Researcher: The target is the transcriptional regulator RutR from Gammaproteobacteria.

Target sequence: MAIREYIRLKLEVSRDHPQASKLFCLEMLQGAPLLMGELTGDLKALVDEKSAIVSGWIDRGKLAPVDPQHLIFMIWATTQHYADFATQVEAVTGATLQDAAFFEQTVDNVQRMIIEGIRVR

Starting minibinder sequence: MSPKLKKLILDIKKLYLKANMLGLFEIIQEDDSDENGDKAAKFVFKKVMKDWGKMRKKVEKYIREN

Predicted structure:
Amino acid sequence: MAIREYIRLKLEVSRDHPQASKLFCLEMLQGAPLLMGELTGDLKALVDEKSAIVSGWIDRGKLAPVDPQHLIFMIWATTQHYADFATQVEAVTGATLQDAAFFEQTVDNVQRMIIEGIRVR
Amino acid sequence: MSPKLKKLILDIKKLYLKANMLGLFEIIQEDDSDENGDKAAKFVFKKVMKDWGKMRKKVEKYIREN
């Protein structure tokens, strides 16, 4: 299932490139003064394309009816949190994604929670 | 902030967007068969890791020189 693999790959980037994630997050929080053209151009175009693919899966009965854009935003928000707010994660749990057991636990929980929300019943 | 550092930070922000937000998104394809999903995941992973490897070398060079 592509969504399952996408979540894992996103968490791998959060594990391996947390400082780059934080820089991007800061750019977004500041209103994207440097990257707005990329957001309204390439990012928007790709989100529209992938939203149409997800809609096609829903129309063919492969996924439960969900808004594809909200699904995409949930995947981004939940996976990037572990990089962008690693200080909070470590303060609460004693771990970051650098801990292999915590990483696999995070992948399992994020995948399970999202996939249960979108699986056909 | 020096012009060199500003440019490096911009390059990192652009790479995150291009490789992570856009590049990884290519795993989502119309054909969601397990075989095609596995091939797409392997291709996307190799490409993304190559782009991050190039950026890591850029950052290391900046640190050595500044």
């Amino acid at each position: 299932m592509a969504i399952r693999e996408y979540i894992r790959l996103k968490l791998e980037v959060s594990r391996d490139h947390p400082q780059a994630s934080k820089l991007f997050c800061l750019e977004m929080l500041q209103g994207a003064p440097l990257l707005m053209g990329e957001l309204t151009g390439d990012l928007k175009a790709l989100v529209d394309e992938k939203s149409a693919i997800v809609s096609g899966w829903i129309d063919r009965g492969k996924l439960a009816p969900v808004d594809p854009q909200h699904l995409i935003f949930m995947i981004w928000a939940t996976t990037q949190h572990y990089a962008d707010f690693a200080t909070q994660v470590e303060a609460v749990t004693g771990a970051t994604l650098q801990d292999a057991a915590f990483f696999e636990q995070t992948v399992d929980n994020v995948q399970r929670m999202i996939i249960e929300g979108i699986r056909v019943r | 902030m020096s012009p060199k550092l500003k440019k490096l930070i911009l390059d990192i922000k652009k790479l995150y967007l291009k490789a992570n937000m856009l590049g990884l998104f290519e795993i989502i394809q119309e054909d969601d068969s397990d075989e095609n999903g596995d091939k797409a995941a392997k291709f996307v992973f190799k490409k993304v890791m190559k782009d991050w490897g190039k950026m890591r070398k850029k950052v290391e060079k900046y640190i050595r020189e500044n």

Modeller: All structures and binding outcomes here are computed predictions, not measurements.

Researcher: Suppose the binder takes Leu17 to Arg, Met21 to Thr and Trp52 to Asn. Is that an upgrade for binding?

Modeller: No, a large predicted downgrade. Originally, Leu17 rests against the target's Phe24, Glu38, Leu39 and Leu43, Met21 against its Trp76, and Trp52 against its His17 and Ala20. The variant cannot be placed reliably. Making these side chains polar probably removes hydrophobic contact, though their separate effects are unresolved.

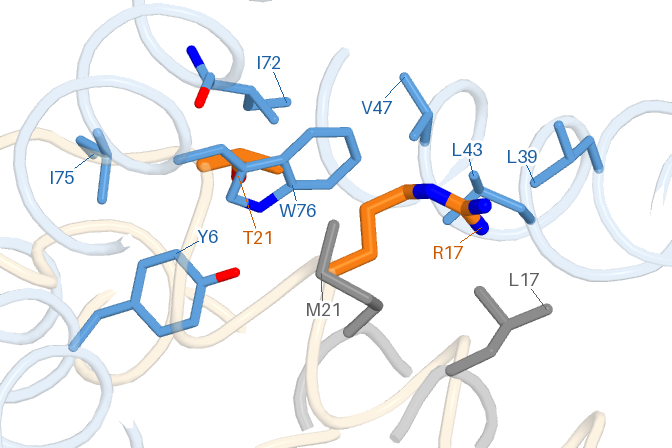
Leu17 to Arg and Met21 to Thr, overlaid on the earlier pose, with old side chains gray, new ones orange and target residues, including Leu39, Leu43 and Trp76, blue. Throughout, dashed lines are the polar contacts of just the one model drawn; a bond that most other predictions lack is treated as absent in the text.

Researcher: With Tyr16 to Gln, Leu17 to Phe and Ile28 to Leu instead, would binding suffer?

Modeller: Yes, predicted binding suffers. Tyr16, in the binder's first helix, touches the target's Ala20 and Phe24 and hydrogen-bonds to its Ser21. Ile28, in the binder's loop, meets target Lys50, Ile53 and Trp57. The new contacts are uncertain, and no single change can be blamed.

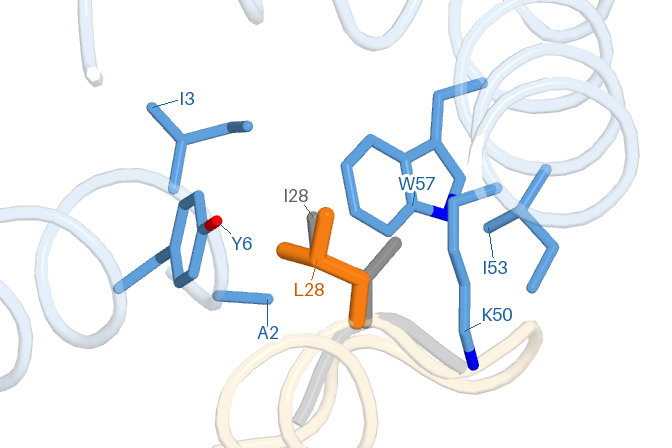
Ile28 to Leu near target Lys50, Ile53 and Trp57.

Researcher: Would swapping the starting design for the Asn20 to Gln variant improve our hit?

Modeller: No, a large setback is predicted. Asn20, in the first helix, sits against target Val13. Gln keeps the amide but reaches farther, so it may fit poorly, although there is no dependable pose to confirm that.

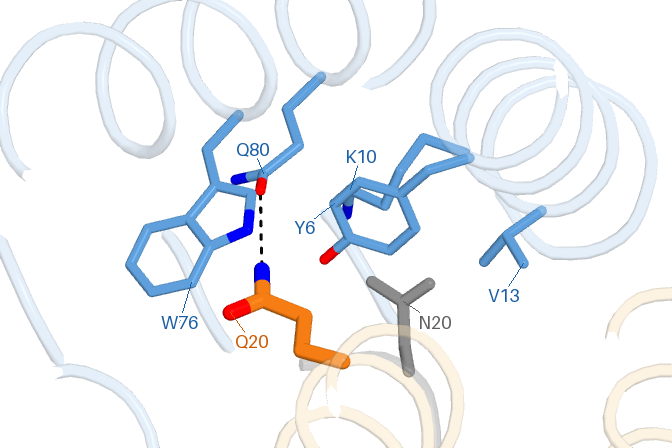
Asn20 to Gln near target Lys10, Val13 and Trp76.

Researcher: Are Leu17 to Ser, Met21 to Ile and Ile27 to Tyr together an upgrade?

Modeller: No, a large modelled downgrade, with no trustworthy placement. Ser is probably too small and polar to cover target Phe24 and Leu43 as Leu17 does. However, the side chains facing the target's Trp76 and Tyr6 also change, so the cause may be shared.

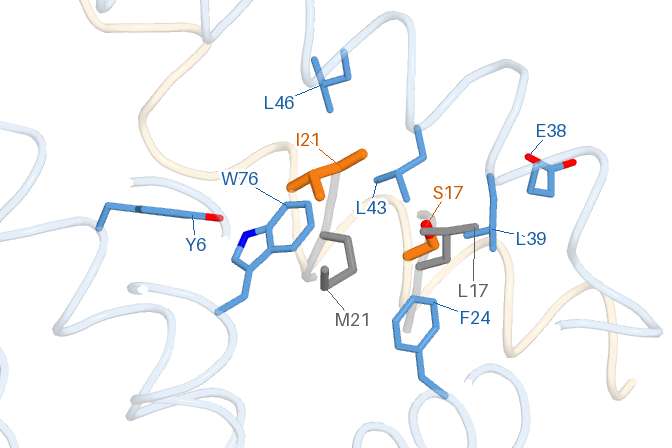
Met21 to Ile and Leu17 to Ser near target Phe24, Leu43 and Trp76.

Researcher: Would binding suffer from Ile27 to His alone?

Modeller: Yes, it is predicted to. Ile27, at the end of the first helix, lies against target Glu5 and Tyr6. Where His would sit is unclear, but its polar ring may be a poor substitute for a branched hydrocarbon.

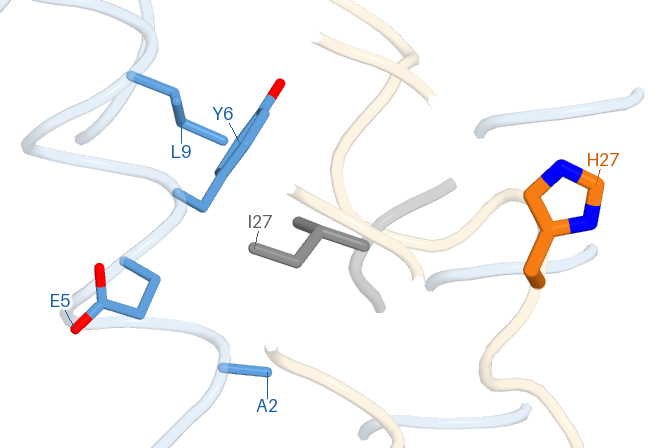
Ile27 to His, overlaid on the earlier pose, near target Glu5 and Tyr6.

Researcher: Would the Leu17 to Tyr variant improve our hit?

Modeller: No, it is a predicted setback, and its contacts are unresolved. The patch Leu17 covers, around target Phe24, Leu39 and Leu43, may not accommodate a rigid ring tipped with a hydroxyl.

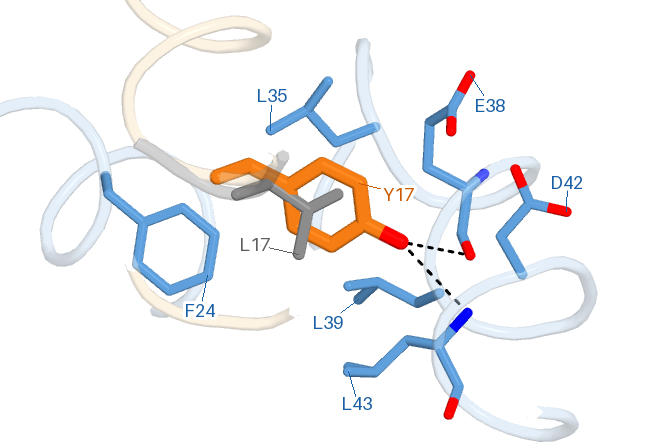
Leu17 to Tyr near target Phe24, Leu39 and Leu43.

Researcher: Suppose we swap in Ile27 to Gln, Ile28 to Arg and Gln29 to Asn. An upgrade?

Modeller: No, a large computed downgrade, without a reliable pose. The isoleucines cover target Tyr6, Ile53 and Trp57, while binder Gln29 only grazes the surface. Polar replacements probably give up that cover, and Arg might also be repelled by target Lys50.

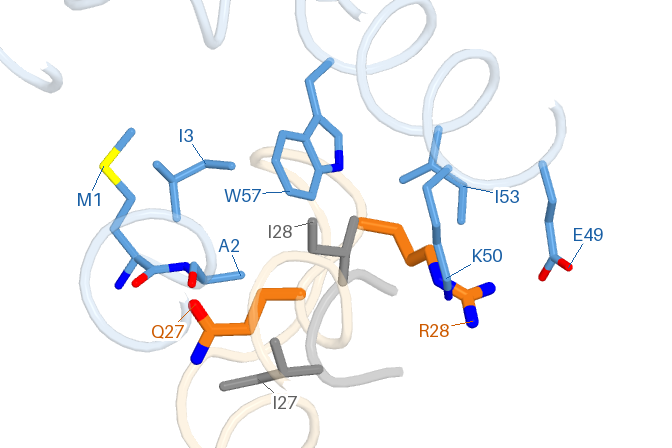
Ile28 to Arg and Ile27 to Gln, overlaid on the earlier pose, near target Lys50, Ile53 and Trp57.

Researcher: If the change is Glu26 to Phe, does binding suffer?

Modeller: Yes, severely in the prediction. Glu26, in the first helix, only brushes target Leu46 and Lys50, and Phe cannot be placed with confidence. Losing a negative charge near that lysine may matter, but such light contact doesn't explain so large a drop.

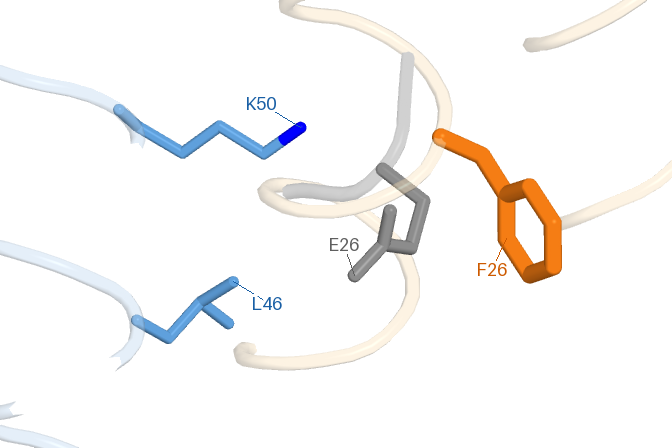
Glu26 to Phe near target Leu46 and Lys50.

Researcher: Would a variant with Leu17 to Trp, Ile28 to Tyr and Asp32 to His improve our hit?

Modeller: No, it is a large predicted setback. Asp32, in the binder's loop, hydrogen-bonds to the backbone of target Ala2 and, like Ile28, touches target Trp57. The new rings might crowd both the loop and the Leu17 site, but their arrangement is uncertain.

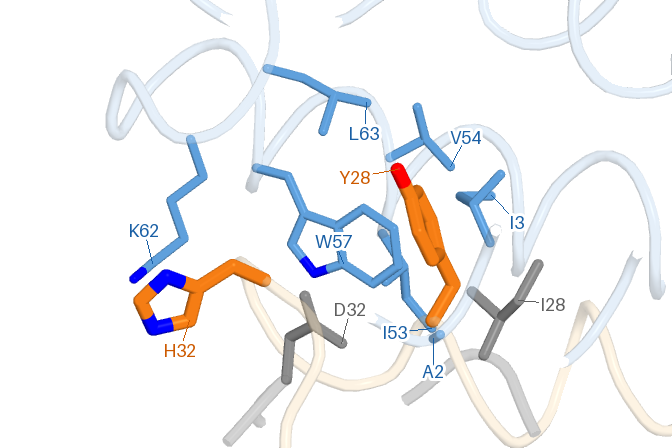
Ile28 to Tyr and Asp32 to His, overlaid on the earlier pose, near target Ala2, Ile53 and Trp57.

Researcher: Is Leu17 to Arg by itself an upgrade?

Modeller: No, a large predicted downgrade, again with no settled pose. Although target Glu38 and Asp42 are nearby, Leu17 mostly meets hydrophobic side chains, and burying a charge among them is probably costly.

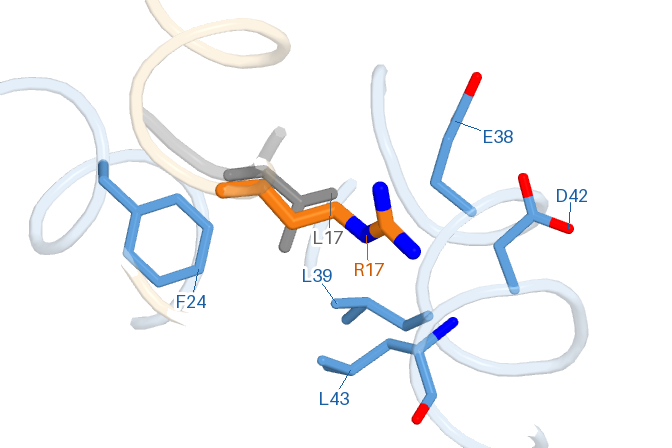
Leu17 to Arg near target Phe24, Glu38, Asp42 and Leu43.

Researcher: Would binding suffer with Phe45 to Arg?

Modeller: No, predicted binding actually improves. Phe45, in the second helix, only skims target Leu9 and Glu12. Arg lies along that leucine and forms a salt bridge with the glutamate, apparently outweighing the like charge of target Arg8 nearby. Binder Asn20 also gains a hydrogen bond to target Lys10, while contacts with target Leu23 and Leu39 are lost. This change is carried forward.

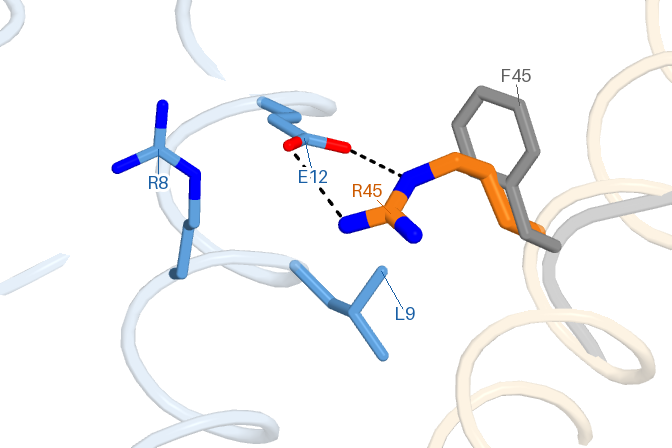
Phe45 to Arg near target Arg8, Leu9 and Glu12.

Researcher: Would swapping the best design so far for its Met21 to Pro variant improve our hit?

Modeller: No, a modelled setback. Met21 reaches target Phe24 and Trp76, whereas Pro meets target Leu43 and Leu46. A salt bridge from binder Glu26 to target Lys50 also disappears. Proline lacks a backbone hydrogen-bond donor and may distort the first helix.

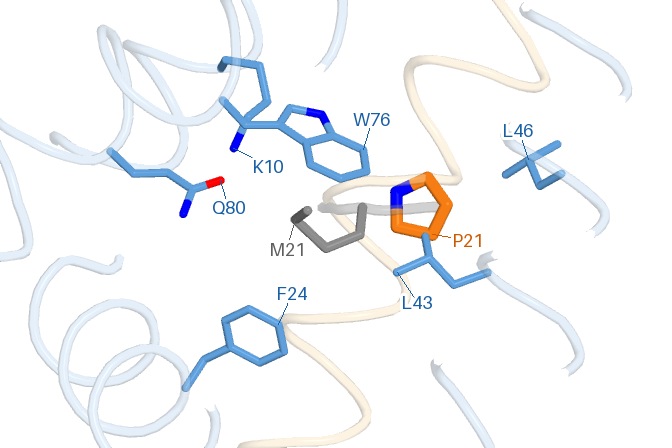
Met21 to Pro near target Phe24, Leu43, Leu46 and Trp76.

Researcher: Suppose we swap in Gln29 to Lys. Is that an upgrade?

Modeller: No, the prediction is more of a wash. Either loop residue hardly reaches target Ile53 and Trp57. Elsewhere, binder Arg45 gains a salt bridge to target Glu5 while binder Glu26 loses its own to target Lys50. Gln29 stays.

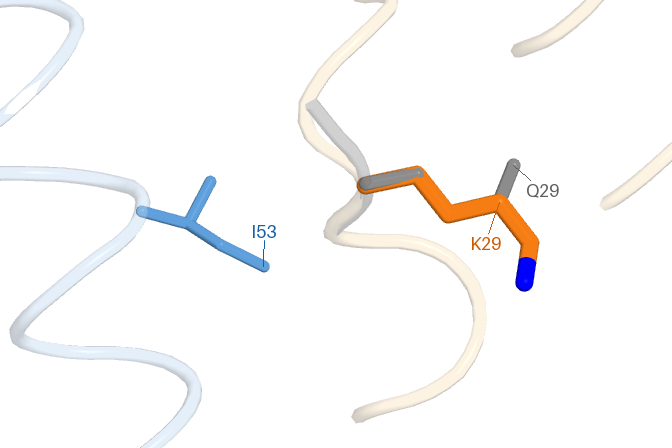
Gln29 to Lys near target Ile53.

Researcher: If Phe25 to Arg is made, does binding suffer?

Modeller: No, predicted binding improves greatly. Phe25, in the first helix, contacts target Tyr6, Leu46, Val47, Lys50, Ile72 and Trp76. Arg keeps the Leu46 contact and has a backbone hydrogen bond with Lys50. Binder Met21 moves from target Trp76 to Asp42 and Leu43, and binder Tyr16 gains target Val13. Arg's own contacts don't explain the gain; perhaps the helix settles better without the ring. Arg25 is kept alongside Arg45.

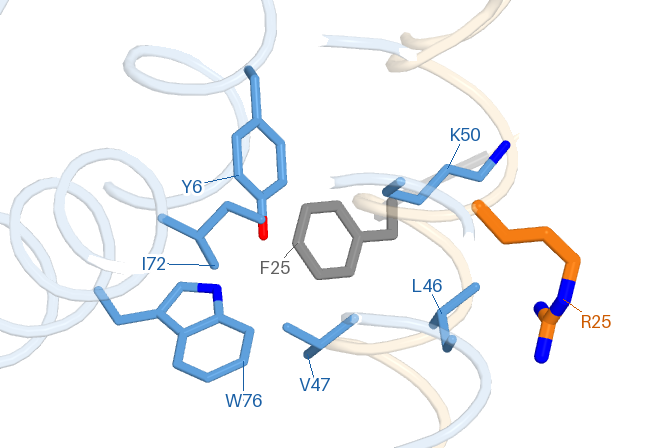
Phe25 to Arg near target Tyr6, Leu46, Lys50 and Trp76.

Researcher: Would adding Ala19 to Thr, Gly23 to Ile and Gly37 to Val improve our hit?

Modeller: Yes, a predicted improvement. The glycines scarcely meet the target, but Ile23 now rests on its Tyr6 and Leu9, and Val37 on its Ala2 and Glu5. Thr19 just reaches target Val13, where Ala had no steady contact. Replacing glycines may fill gaps and steady both helices, though this trial isolates no single change. All three are carried forward.

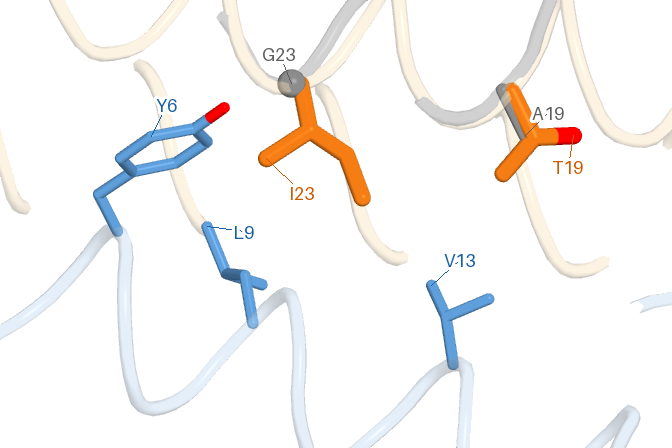
Gly23 to Ile and Ala19 to Thr near target Tyr6, Leu9 and Val13.

Researcher: Is Ile23 to Leu an upgrade on that?

Modeller: No, a computed wash. Leu keeps target Tyr6 and Leu9 and adds Lys10 and Val13, to no evident benefit. Either aliphatic side chain seems sufficient, and Ile23 stays.

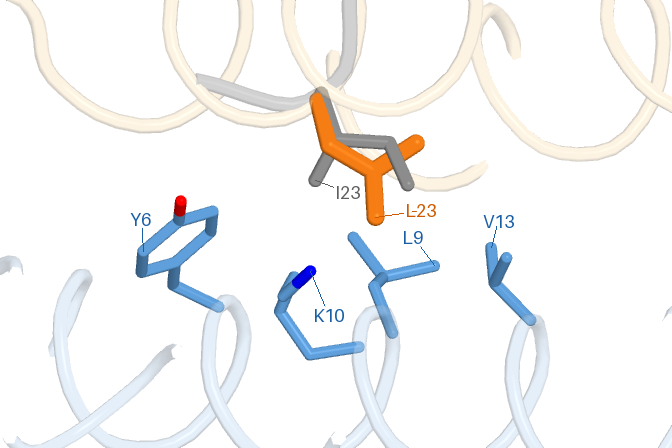
Ile23 to Leu near target Tyr6, Leu9, Lys10 and Val13.

Researcher: With Ile28 to Met, Glu30 to Lys and Trp52 to Leu, would binding suffer?

Modeller: Yes, it is expected to. Met28 retains target Lys50 and Trp57 but trades Tyr6 and Ile53 for Ile3. Lys30 touches target Ile53 as Glu did, with the charge reversed. Leu52, in the second helix, keeps target His17 but loses Ala20. Any of these could contribute.

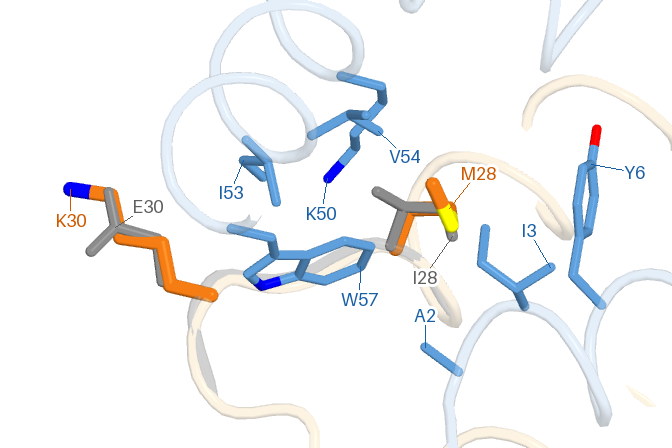
Ile28 to Met and Glu30 to Lys near target Ile3, Tyr6, Ile53 and Trp57.

Researcher: Would the Ile12 to Tyr variant improve on the best design so far?

Modeller: No, it is predicted to be a lateral change. Both side chains reach from the first helix to target Ala20 and Leu23, so the ring seems tolerated without adding much. Ile12 stays.

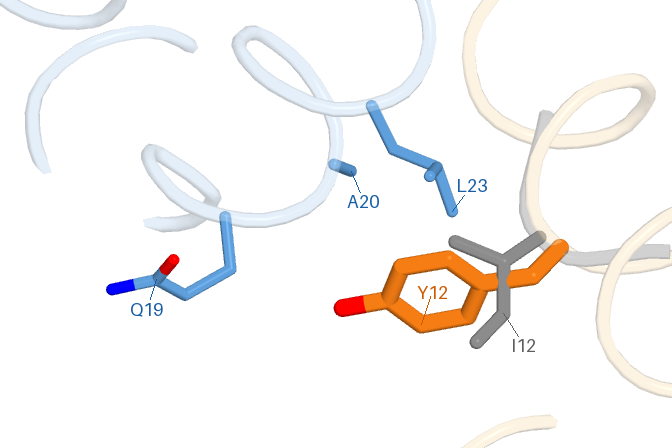
Ile12 to Tyr near target Gln19, Ala20 and Leu23.

Researcher: Suppose we swap in Lys13 to Phe, Met21 to Lys and Ile27 to Trp. An upgrade?

Modeller: No, a large predicted downgrade. Phe13 adds contact with target Leu34 and Leu35 but forfeits the salt bridge to target Glu27. Lys21 keeps target Leu43 and Leu46 and pairs with Glu38 and Asp42, while binder Lys14 loses its bridge to that same Glu38. Trp27 adds target Glu5 to the contacts Ile made. The lost charge pairs may outweigh the gains, but the changes cannot be separated.

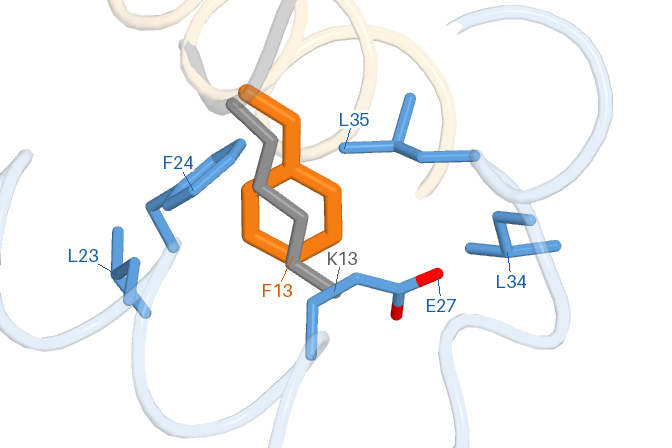
Lys13 to Phe near target Leu23, Glu27, Leu34 and Leu35.

Researcher: Which design ranks best overall?

Modeller: The one carrying Ala19 to Thr, Gly23 to Ile, Phe25 to Arg, Gly37 to Val and Phe45 to Arg. It is predicted to bind far better than the start, with a confidently modelled interface.

Its sequence: MSPKLKKLILDIKKLYLKTNMLILREIIQEDDSDENVDKAAKFVRKKVMKDWGKMRKKVEKYIREN

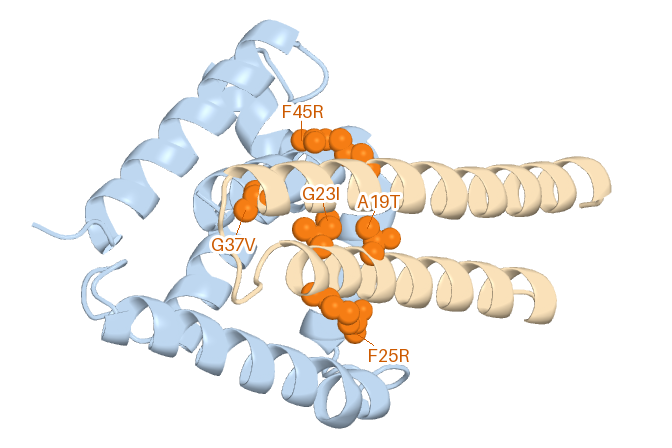
The whole final complex, with the target pale blue, the binder pale orange and side chains that differ from the start as orange spheres.

Researcher: So what does this target want from a binder?

Modeller: The predictions favor a largely hydrophobic face along the first helix and loop. Binder Tyr16 and Leu17 cover the area around target Phe24, with the tyrosine hydrogen-bonding to target Ser21. Ile or Leu at binder position 23 joins Ile27 against target Tyr6 and Leu9, and binder Ile28 meets target Ile53 and Trp57. From the second helix, Val37 covers target Ala2 and Glu5, and Trp52 covers target His17 and Ala20.

Around that face, they favor matched polar groups: binder Lys13 with target Glu27, binder Lys14 with target Glu38, binder Asn20 with target Lys10, binder Asp32 with target Lys62, and binder Arg45 with target Glu5 and Glu12. At binder position 25, they strongly prefer Arg to Phe despite its sparser contacts.

They argue against Arg or Tyr at binder position 17, Gln at 20, Pro at 21, Phe at 26 and His at 27. Replacements for Lys13, Ile28 and Trp52 fare poorly only in combined trials, so the case for keeping those residues is less certain.